The binder covers a patch of helix and loop on an FCD domain-containing protein from Jiangella. Two stretches of the target form this surface: a loop near the N-terminus that runs into a helix, and the end of a later helix with the arginine-rich loop that follows it. The binder is a 117-residue nanobody. All structures and binding effects described here are computed, not measured.

Target sequence: MSTPDALPHPLGTLFADILAARAERRRQAAQKVFDPGAQGAALRESLRALEAYAEALERRRWPVPRQIQQDIRLHRALCQVLRH

Starting nanobody: QVQLVESGGGLVQSGDSLRLSCTASGRSLSNYLRGWYRQAPGKRRELVADINHEGDAIYADSVKGRFTISRDNTKDTVYLQMNSLKPEDTAVYYCNAFNPRRPEGYWGKGTQVTVSS

Predicted starting complex, target first:
């Protein structure tokens, strides 16, 4: 490790969680064999990551980007459809 | 090429005040979150204070009422006024700039603050 002072910003870490969850949702959507448990888990993790980022921004009174707001609304709607 | 340079660290006694400065060069960061973080030996880095592009600030509970963050966008500089310093405040203090819209962030190299009892 050649730059020991290069610590990740907490908001950067939260954003990376969003990207990872998005990638997992794309991987699940591309599967030929439907796995509703894995798709539901990927959806719930994506929503968790989006909400965590938005909450951290709101705590700082930084506006939540419009795309993030729209993604949260969609994910909440999908999670209600898939609940239990 | 953006660089953040901290200054104002040093050795002080319990109860003293110190003022840290963090100046950005390369381009304007007036629309970034600016902040101070600290790391004591053997501990995780922790938020000390953040200030948004409009001047709204948040603070860690351990420093509320003692520390004040401010910014001067004409100088691309952020300050941390540290009053009533305690030995527990001993750490390397890092300044940060972060834009959540990109996202994009920069760190300074840090400045040591040591508070003796």
């Amino acid at each position: 490790m050649s730059t020991p002072d290069a610590l990740p910003h907490p908001l950067g870490t939260l954003f990376a969680d969003i990207l990872a969850a998005r990638a997992e949702r794309r991987r699940q959507a591309a599967q030929k064999v439907f796995d509703p448990g894995a798709q539901g888990a990927a959806l719930r993790e994506s929503l968790r990551a989006l909400e965590a980022y938005a909450e951290a921004l709101e705590r700082r009174r930084w506006p939540v980007p419009r795309q993030i707001q729209q993604d949260i609304r969609l994910h909440r709607a999908l999670c209600q459809v898939l609940r239990h | 090429q953006v660089q953040l340079v901290e200054s104002g660290g040093g050795l002080v006694q319990s109860g003293d005040s110190l003022r840290l400065s963090c100046t950005a060069s390369g381009r304007s960061l007036s629309n970034y979150l600016r902040g101070w973080y600290r790391q004591a030996p053997g501990k995780r880095r922790e938020l000390v204070a953040d200030i948004n592009h409009e001047g709204d600030a948040i603070y860690a509970d351990s420093v509320k009422g003692r520390f004040t963050i401010s910014r001067d966008n004409t100088k691309d500089t952020v300050y941390l006024q540290m009053n009533s310093l305690k030995p527990e405040d001993t750490a390397v203090y890092y300044c940060n700039a972060f834009n959540p819209r990109r996202p994009e962030g920069y760190w300074g190299k840090g400045t040591q603050v040591t508070v003796s009892s």

Residues are numbered sequentially along each chain, not by an antibody scheme. Each step alters the running best, initially the starting nanobody, and is compared with it.

Step 1 changes aspartate 50 to glycine in CDR2 and proline 103 to glutamate in CDR3. The variant is predicted to be a much weaker binder. Asp50 packs against target Arg60 and forms a salt bridge with it, while Pro103 rests on target Phe15. Glycine cannot pair with a charge, and glutamate would bring one beside an aromatic ring. Either could hurt, but the variant has no reliable bound structure to inspect.

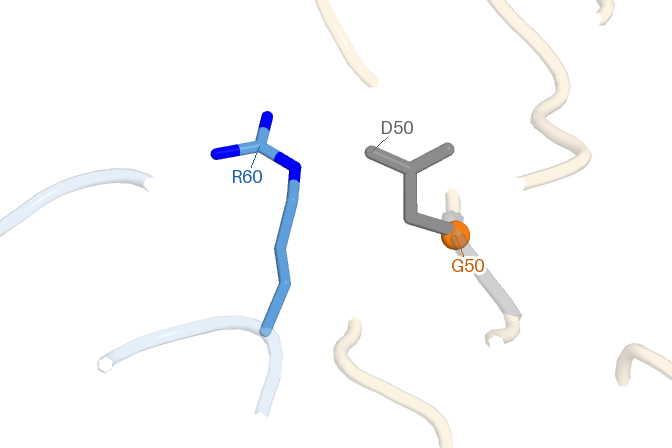
Aspartate 50 to glycine near target Arg60, overlaid on the earlier pose, with the old side chain in gray, the new one in orange and target residues in blue. Dashes in these pictures mark polar contacts in a single prediction; the text follows the consensus of the predictions, so the two can differ.

Step 2, asparagine 99 to glutamate in CDR3, gives a predicted loss of affinity. Both side chains only graze target Trp62. Elsewhere, binder Asn52 gains packing on Trp62, and binder Asn96 loses its packing on target His9. These small shifts do not clearly explain the loss.

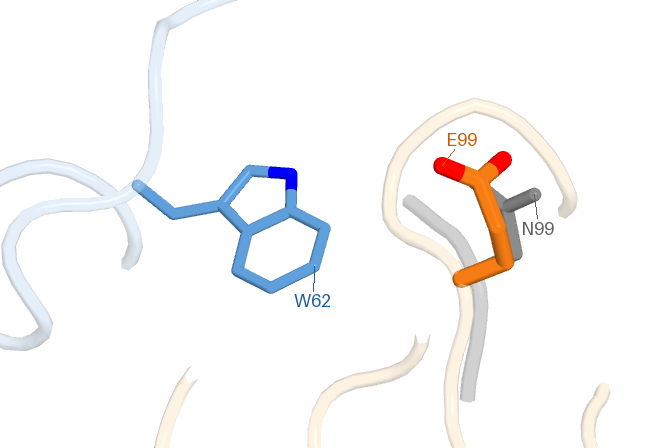
Asparagine 99 to glutamate, with target Trp62.

Step 3 changes asparagine 96 to arginine and phenylalanine 98 to methionine, both in CDR3. The pair is computed to be strongly unfavorable. Asn96 hydrogen bonds to target His9, and Phe98 lies across target His9, Leu11 and Gly12. A long, charged arginine may crowd this spot, and flexible methionine lacks the flat face of a ring. The model cannot place the variant with confidence, so both ideas remain inferences.

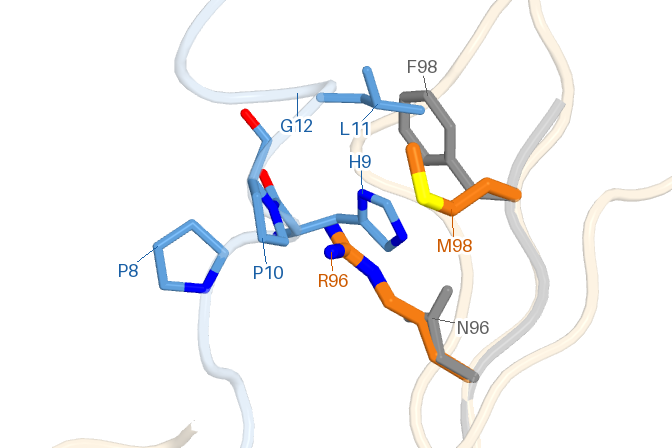
Asparagine 96 to arginine and phenylalanine 98 to methionine, overlaid on the earlier pose beside target Pro8 through Gly12.

Step 4 changes asparagine 52 to tryptophan and histidine 53 to valine in CDR2. Together they are expected to make the nanobody bind far worse. Asn52 hydrogen bonds to the backbone of target Arg60 and Arg61, and binder His53 packs on target Trp62. No dependable pose emerges. Plausibly, tryptophan is too bulky to reproduce those bonds, or valine is too short to reach Trp62.

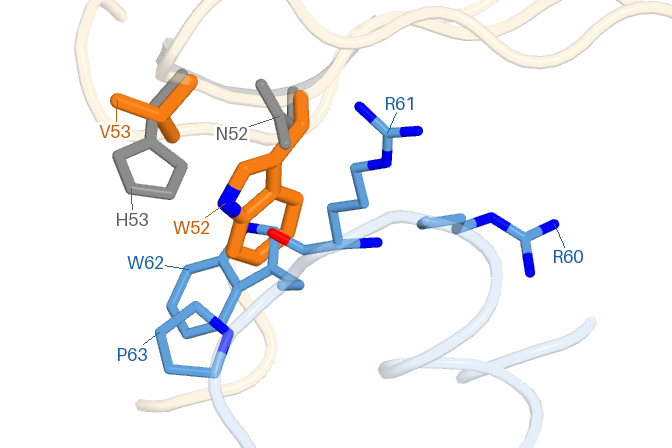
Asparagine 52 to tryptophan and histidine 53 to valine, overlaid on the earlier pose beside target Arg60 through Pro63.

Step 5 changes phenylalanine 98 to isoleucine and arginine 101 to tyrosine in CDR3. This too is modelled as a much weaker binder. The substitutions remove the ring covering target His9, Leu11 and Gly12, and the long side chain lying against target Trp62. The new contacts are unknown because the placement is uncertain, and neither change can be blamed alone.

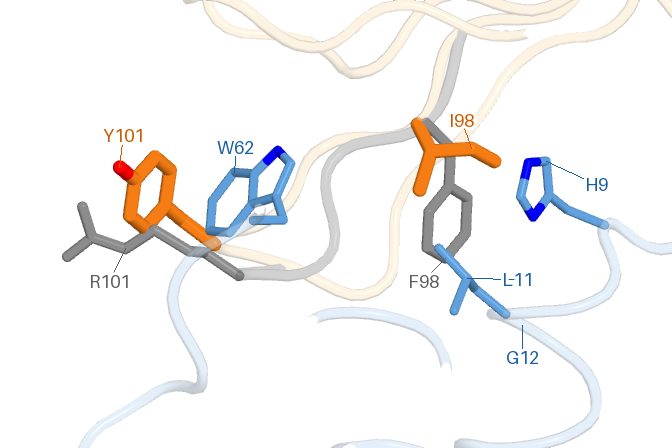
Phenylalanine 98 to isoleucine and arginine 101 to tyrosine, overlaid on the earlier pose with target His9, Leu11, Gly12 and Trp62.

Step 6, proline 103 to glutamine, brings a predicted gain in affinity. Glutamine keeps the packing on target Phe15 and adds a hydrogen bond to target Tyr53. Meanwhile, the backbone of binder Pro100 gives up its own bond to Tyr53, and binder Asn96 and Trp107 stop packing on target His9. The exchange seems worthwhile, perhaps because glutamine offers both a nonpolar stem for the ring and a neutral polar tip for the tyrosine. This variant becomes the running best.

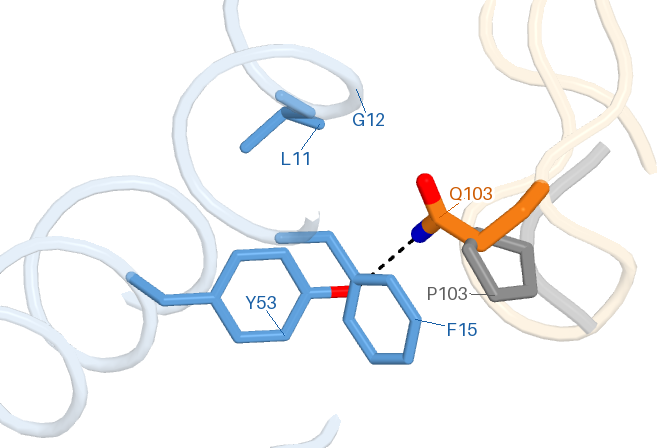
Proline 103 to glutamine, with target Leu11, Gly12, Phe15 and Tyr53.

Step 7, leucine 33 to asparagine in CDR1, is strongly unfavorable in the prediction. Leu33 packs on both Arg60 and Trp62 of the target. Asparagine still touches Trp62 and even hydrogen bonds to it, but loses Arg60, while binder Pro100 picks up target Leu11. The new bond apparently cannot replace a nonpolar side chain spanning both residues.

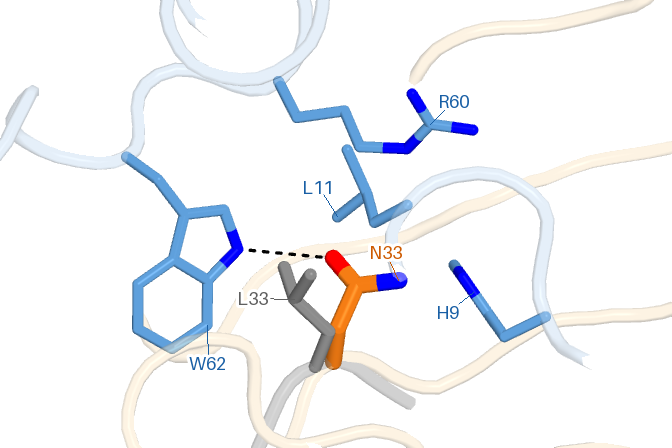
Leucine 33 to asparagine, with target His9, Leu11, Arg60 and Trp62.

In step 8, proline 100 to phenylalanine in CDR3 makes the computed binding much worse. The ring retains proline's contacts with target Leu57 and Trp62 and also reaches target Leu11. Binder Asp50, Asn52 and Asn96 gain packing too. However, two hydrogen bonds disappear: framework Tyr37 to target His9, and Asn52 to the backbone of target Arg61. The added bulk, or the loss of proline's rigidity, may disturb the fit.

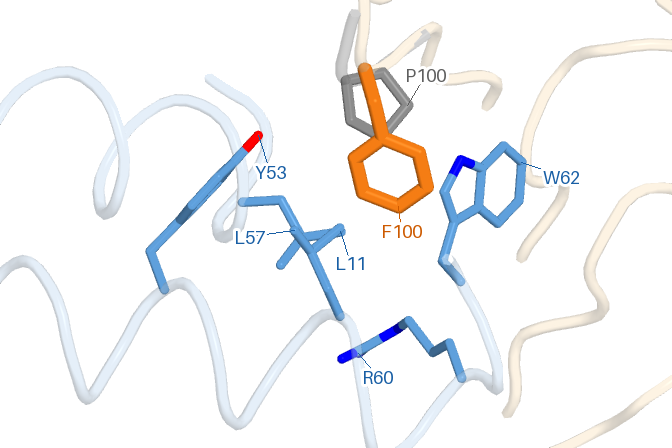
Proline 100 to phenylalanine, with target Leu11, Tyr53, Leu57, Arg60 and Trp62.

Step 9 changes aspartate 56 to leucine in CDR2 and phenylalanine 98 to valine in CDR3. The result is a far weaker predicted binder. Leucine packs on target Arg61 as aspartate does, but valine reaches only target His9, leaving Leu11 and Gly12 uncovered. Binder Asn52 also loses its bond to the Arg61 backbone. The shrunken contact at position 98 is the likelier cause, though it is not tested separately.

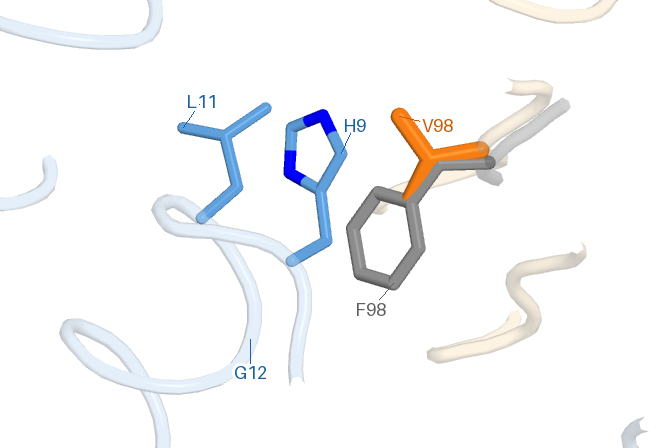
Phenylalanine 98 to valine, with target His9, Leu11 and Gly12.

Step 10, leucine 33 to glutamate, gives a large predicted loss of affinity and no trustworthy pose. An acid might seem a natural partner for nearby target Arg60, but binder Asp50 already fills that role. As in step 7, a polar group appears to be a poor replacement for leucine's packing against Arg60 and Trp62.

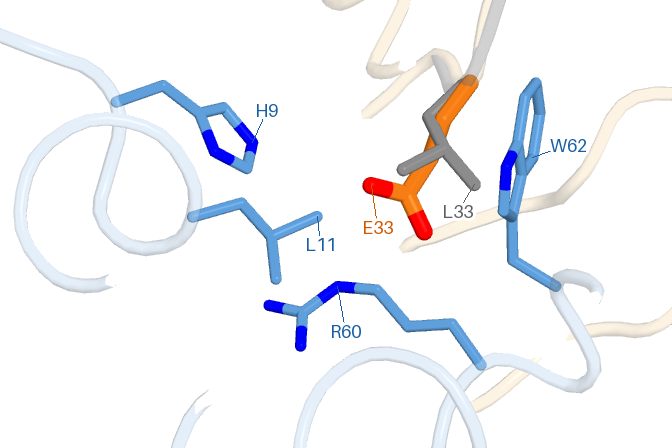
Leucine 33 to glutamate, overlaid on the earlier pose with target His9, Leu11, Arg60 and Trp62.

Step 11 changes leucine 33 to phenylalanine and glutamine 103 to glycine. The combination is modelled as highly unfavorable. Phe33 keeps target Arg60 and Trp62 and adds Leu11, whereas Gly103 hardly reaches target Phe15 and has no side chain to bond with Tyr53. The nanobody shifts on the target, with Asn52 now packing on Trp62 and the Pro100 backbone bonding to Tyr53 again. Crowding at 33 and the gap at 103 are both possible causes.

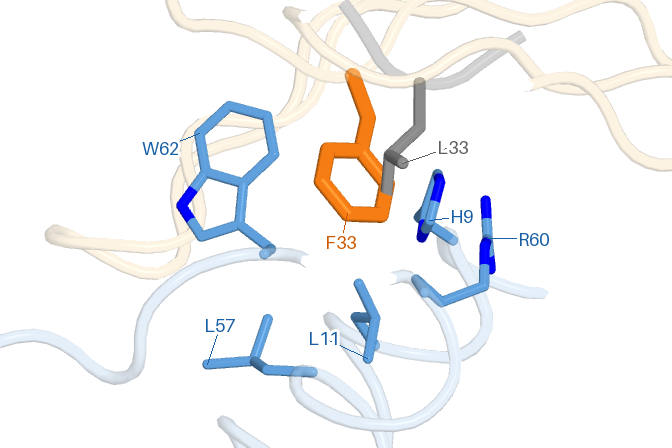
Leucine 33 to phenylalanine, with target His9, Leu11, Leu57, Arg60 and Trp62.

Step 12 changes isoleucine 58 to phenylalanine in CDR2 and proline 100 to glycine in CDR3. The nanobody is expected to bind much worse. Ile58 packs on target Arg60, and Pro100 sits against target Leu57 and Trp62. Glycine would remove that packing and loosen the loop, while a ring at 58 might crowd the arginine. No convincing complex is available to check either explanation.

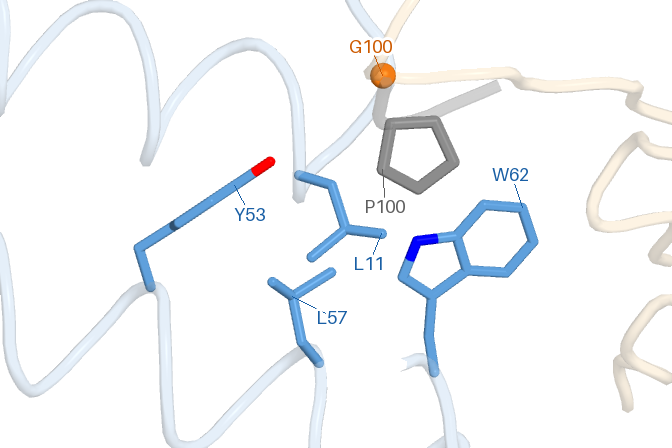
Proline 100 to glycine, overlaid on the earlier pose with target Leu11, Tyr53, Leu57 and Trp62.

Step 13 changes leucine 33 to tryptophan and glutamine 103 to tryptophan. This variant is a much weaker binder by prediction, and its position on the target is unresolved. Leu33 already fits against target Arg60 and Trp62, and Gln103 against target Phe15 and Tyr53. One or both sites may lack room for so large a ring system.

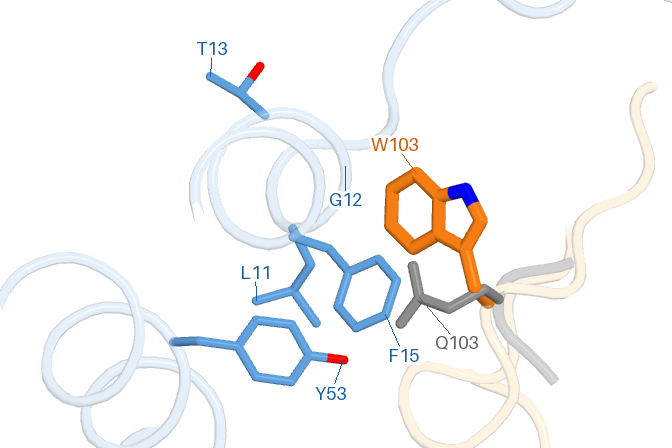
Glutamine 103 to tryptophan, overlaid on the earlier pose with target Leu11, Gly12, Thr13, Phe15 and Tyr53.

Step 14 changes isoleucine 58 to asparagine in CDR2 and glycine 105 to asparagine in CDR3. Predicted affinity rises. Asn58 trades isoleucine's packing on target Arg60 for a faint touch on Arg59 and Arg60. Gly105 has no consistent contact, but Asn105 hydrogen bonds to the backbone of target Leu7 and packs on His9. Framework Arg45 also gains a salt bridge with target Asp5, and binder Asp50 and Asn52 gain packing on target Arg60 and Trp62, respectively. The contacts suggest a firmer hold on the N-terminal loop, although neither substitution can take sole credit. Both carry forward with Gln103 as the running best.

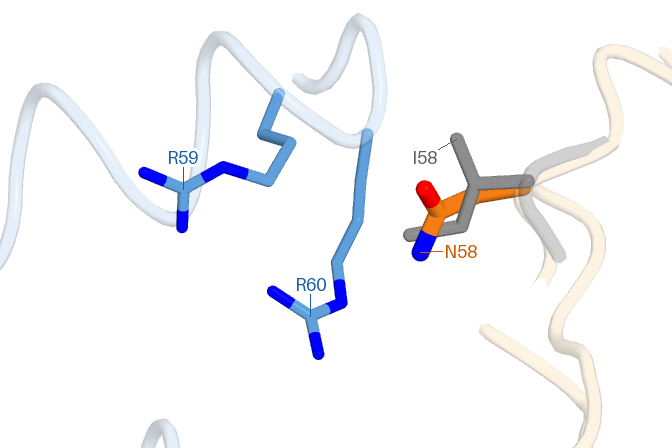
Isoleucine 58 to asparagine, with target Arg59 and Arg60.

Step 15, aspartate 56 to alanine, has essentially no predicted effect. Both residues pack on target Arg61. The salt bridge that Asp56 forms with it in the starting design is already absent from the running best, which may be why the charge is dispensable. The running best keeps its aspartate.

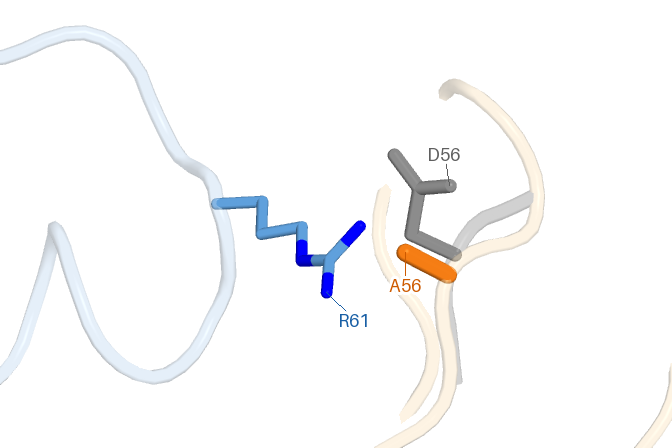
Aspartate 56 to alanine, with target Arg61.

Step 16 changes glutamine 103 to proline and asparagine 105 to glycine, restoring two starting residues. Computed binding becomes far worse. Proline still rests on target Phe15 but lacks glutamine's bond to Tyr53, and glycine lets go of target Leu7 and His9. The Pro100 backbone regains its bond to Tyr53 and binder Tyr37 packs on His9, evidently without compensating. Asn58, the only substitution left, cannot sustain the improvement on its own.

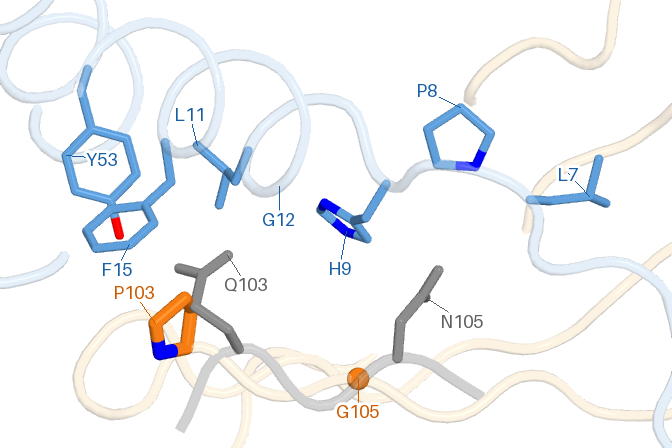
Glutamine 103 to proline and asparagine 105 to glycine, with target Leu7, Pro8, His9, Phe15 and Tyr53.

The best design overall is the one from step 14, carrying isoleucine 58 to asparagine, proline 103 to glutamine and glycine 105 to asparagine. Its interface is modelled with confidence, and it is predicted to bind far better than the starting nanobody.

Final nanobody: QVQLVESGGGLVQSGDSLRLSCTASGRSLSNYLRGWYRQAPGKRRELVADINHEGDANYADSVKGRFTISRDNTKDTVYLQMNSLKPEDTAVYYCNAFNPRRQENYWGKGTQVTVSS

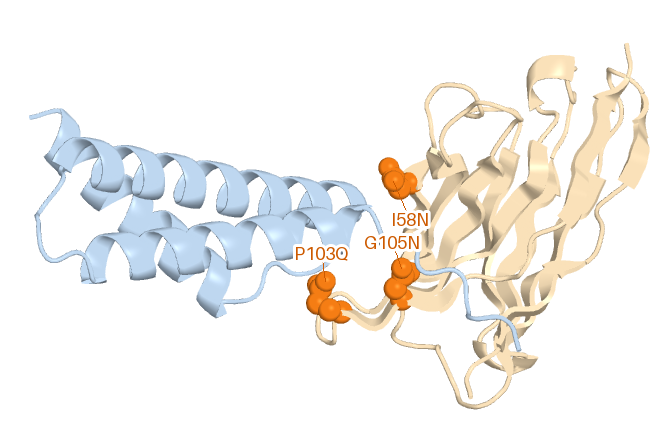
The whole final complex, with the target in pale blue, the binder in pale orange and the side chains that differ from the start as orange spheres.

The predictions favor a binder that holds both stretches of this target with compact packing and well-placed hydrogen bonds. Around target Leu57, Arg60 and Trp62, they favor a medium-sized nonpolar leucine at binder position 33 and a proline at 100. Asp50 pairs with target Arg60, Asn52 bonds to the neighboring backbone and binder His53 packs on Trp62. Every variant lacking Phe98, whose ring covers target His9, Leu11 and Gly12, fares badly in the models. However, positions 50, 52, 53 and 98 are only ever changed alongside another residue, so their individual importance is less certain.

The predicted gains come with neutral amides: glutamine at 103 against target Phe15 and Tyr53, and asparagine at 105, introduced together with Asn58, against target Leu7 and His9. Framework Tyr37, Arg45 and Trp107 complete the hold on the N-terminal loop, while position 56 accepts either aspartate or alanine. The predictions argue against polar residues at 33, an acid at 99 and a bulky ring at 100, and none of the variants that introduce an aromatic residue or a glycine is favored.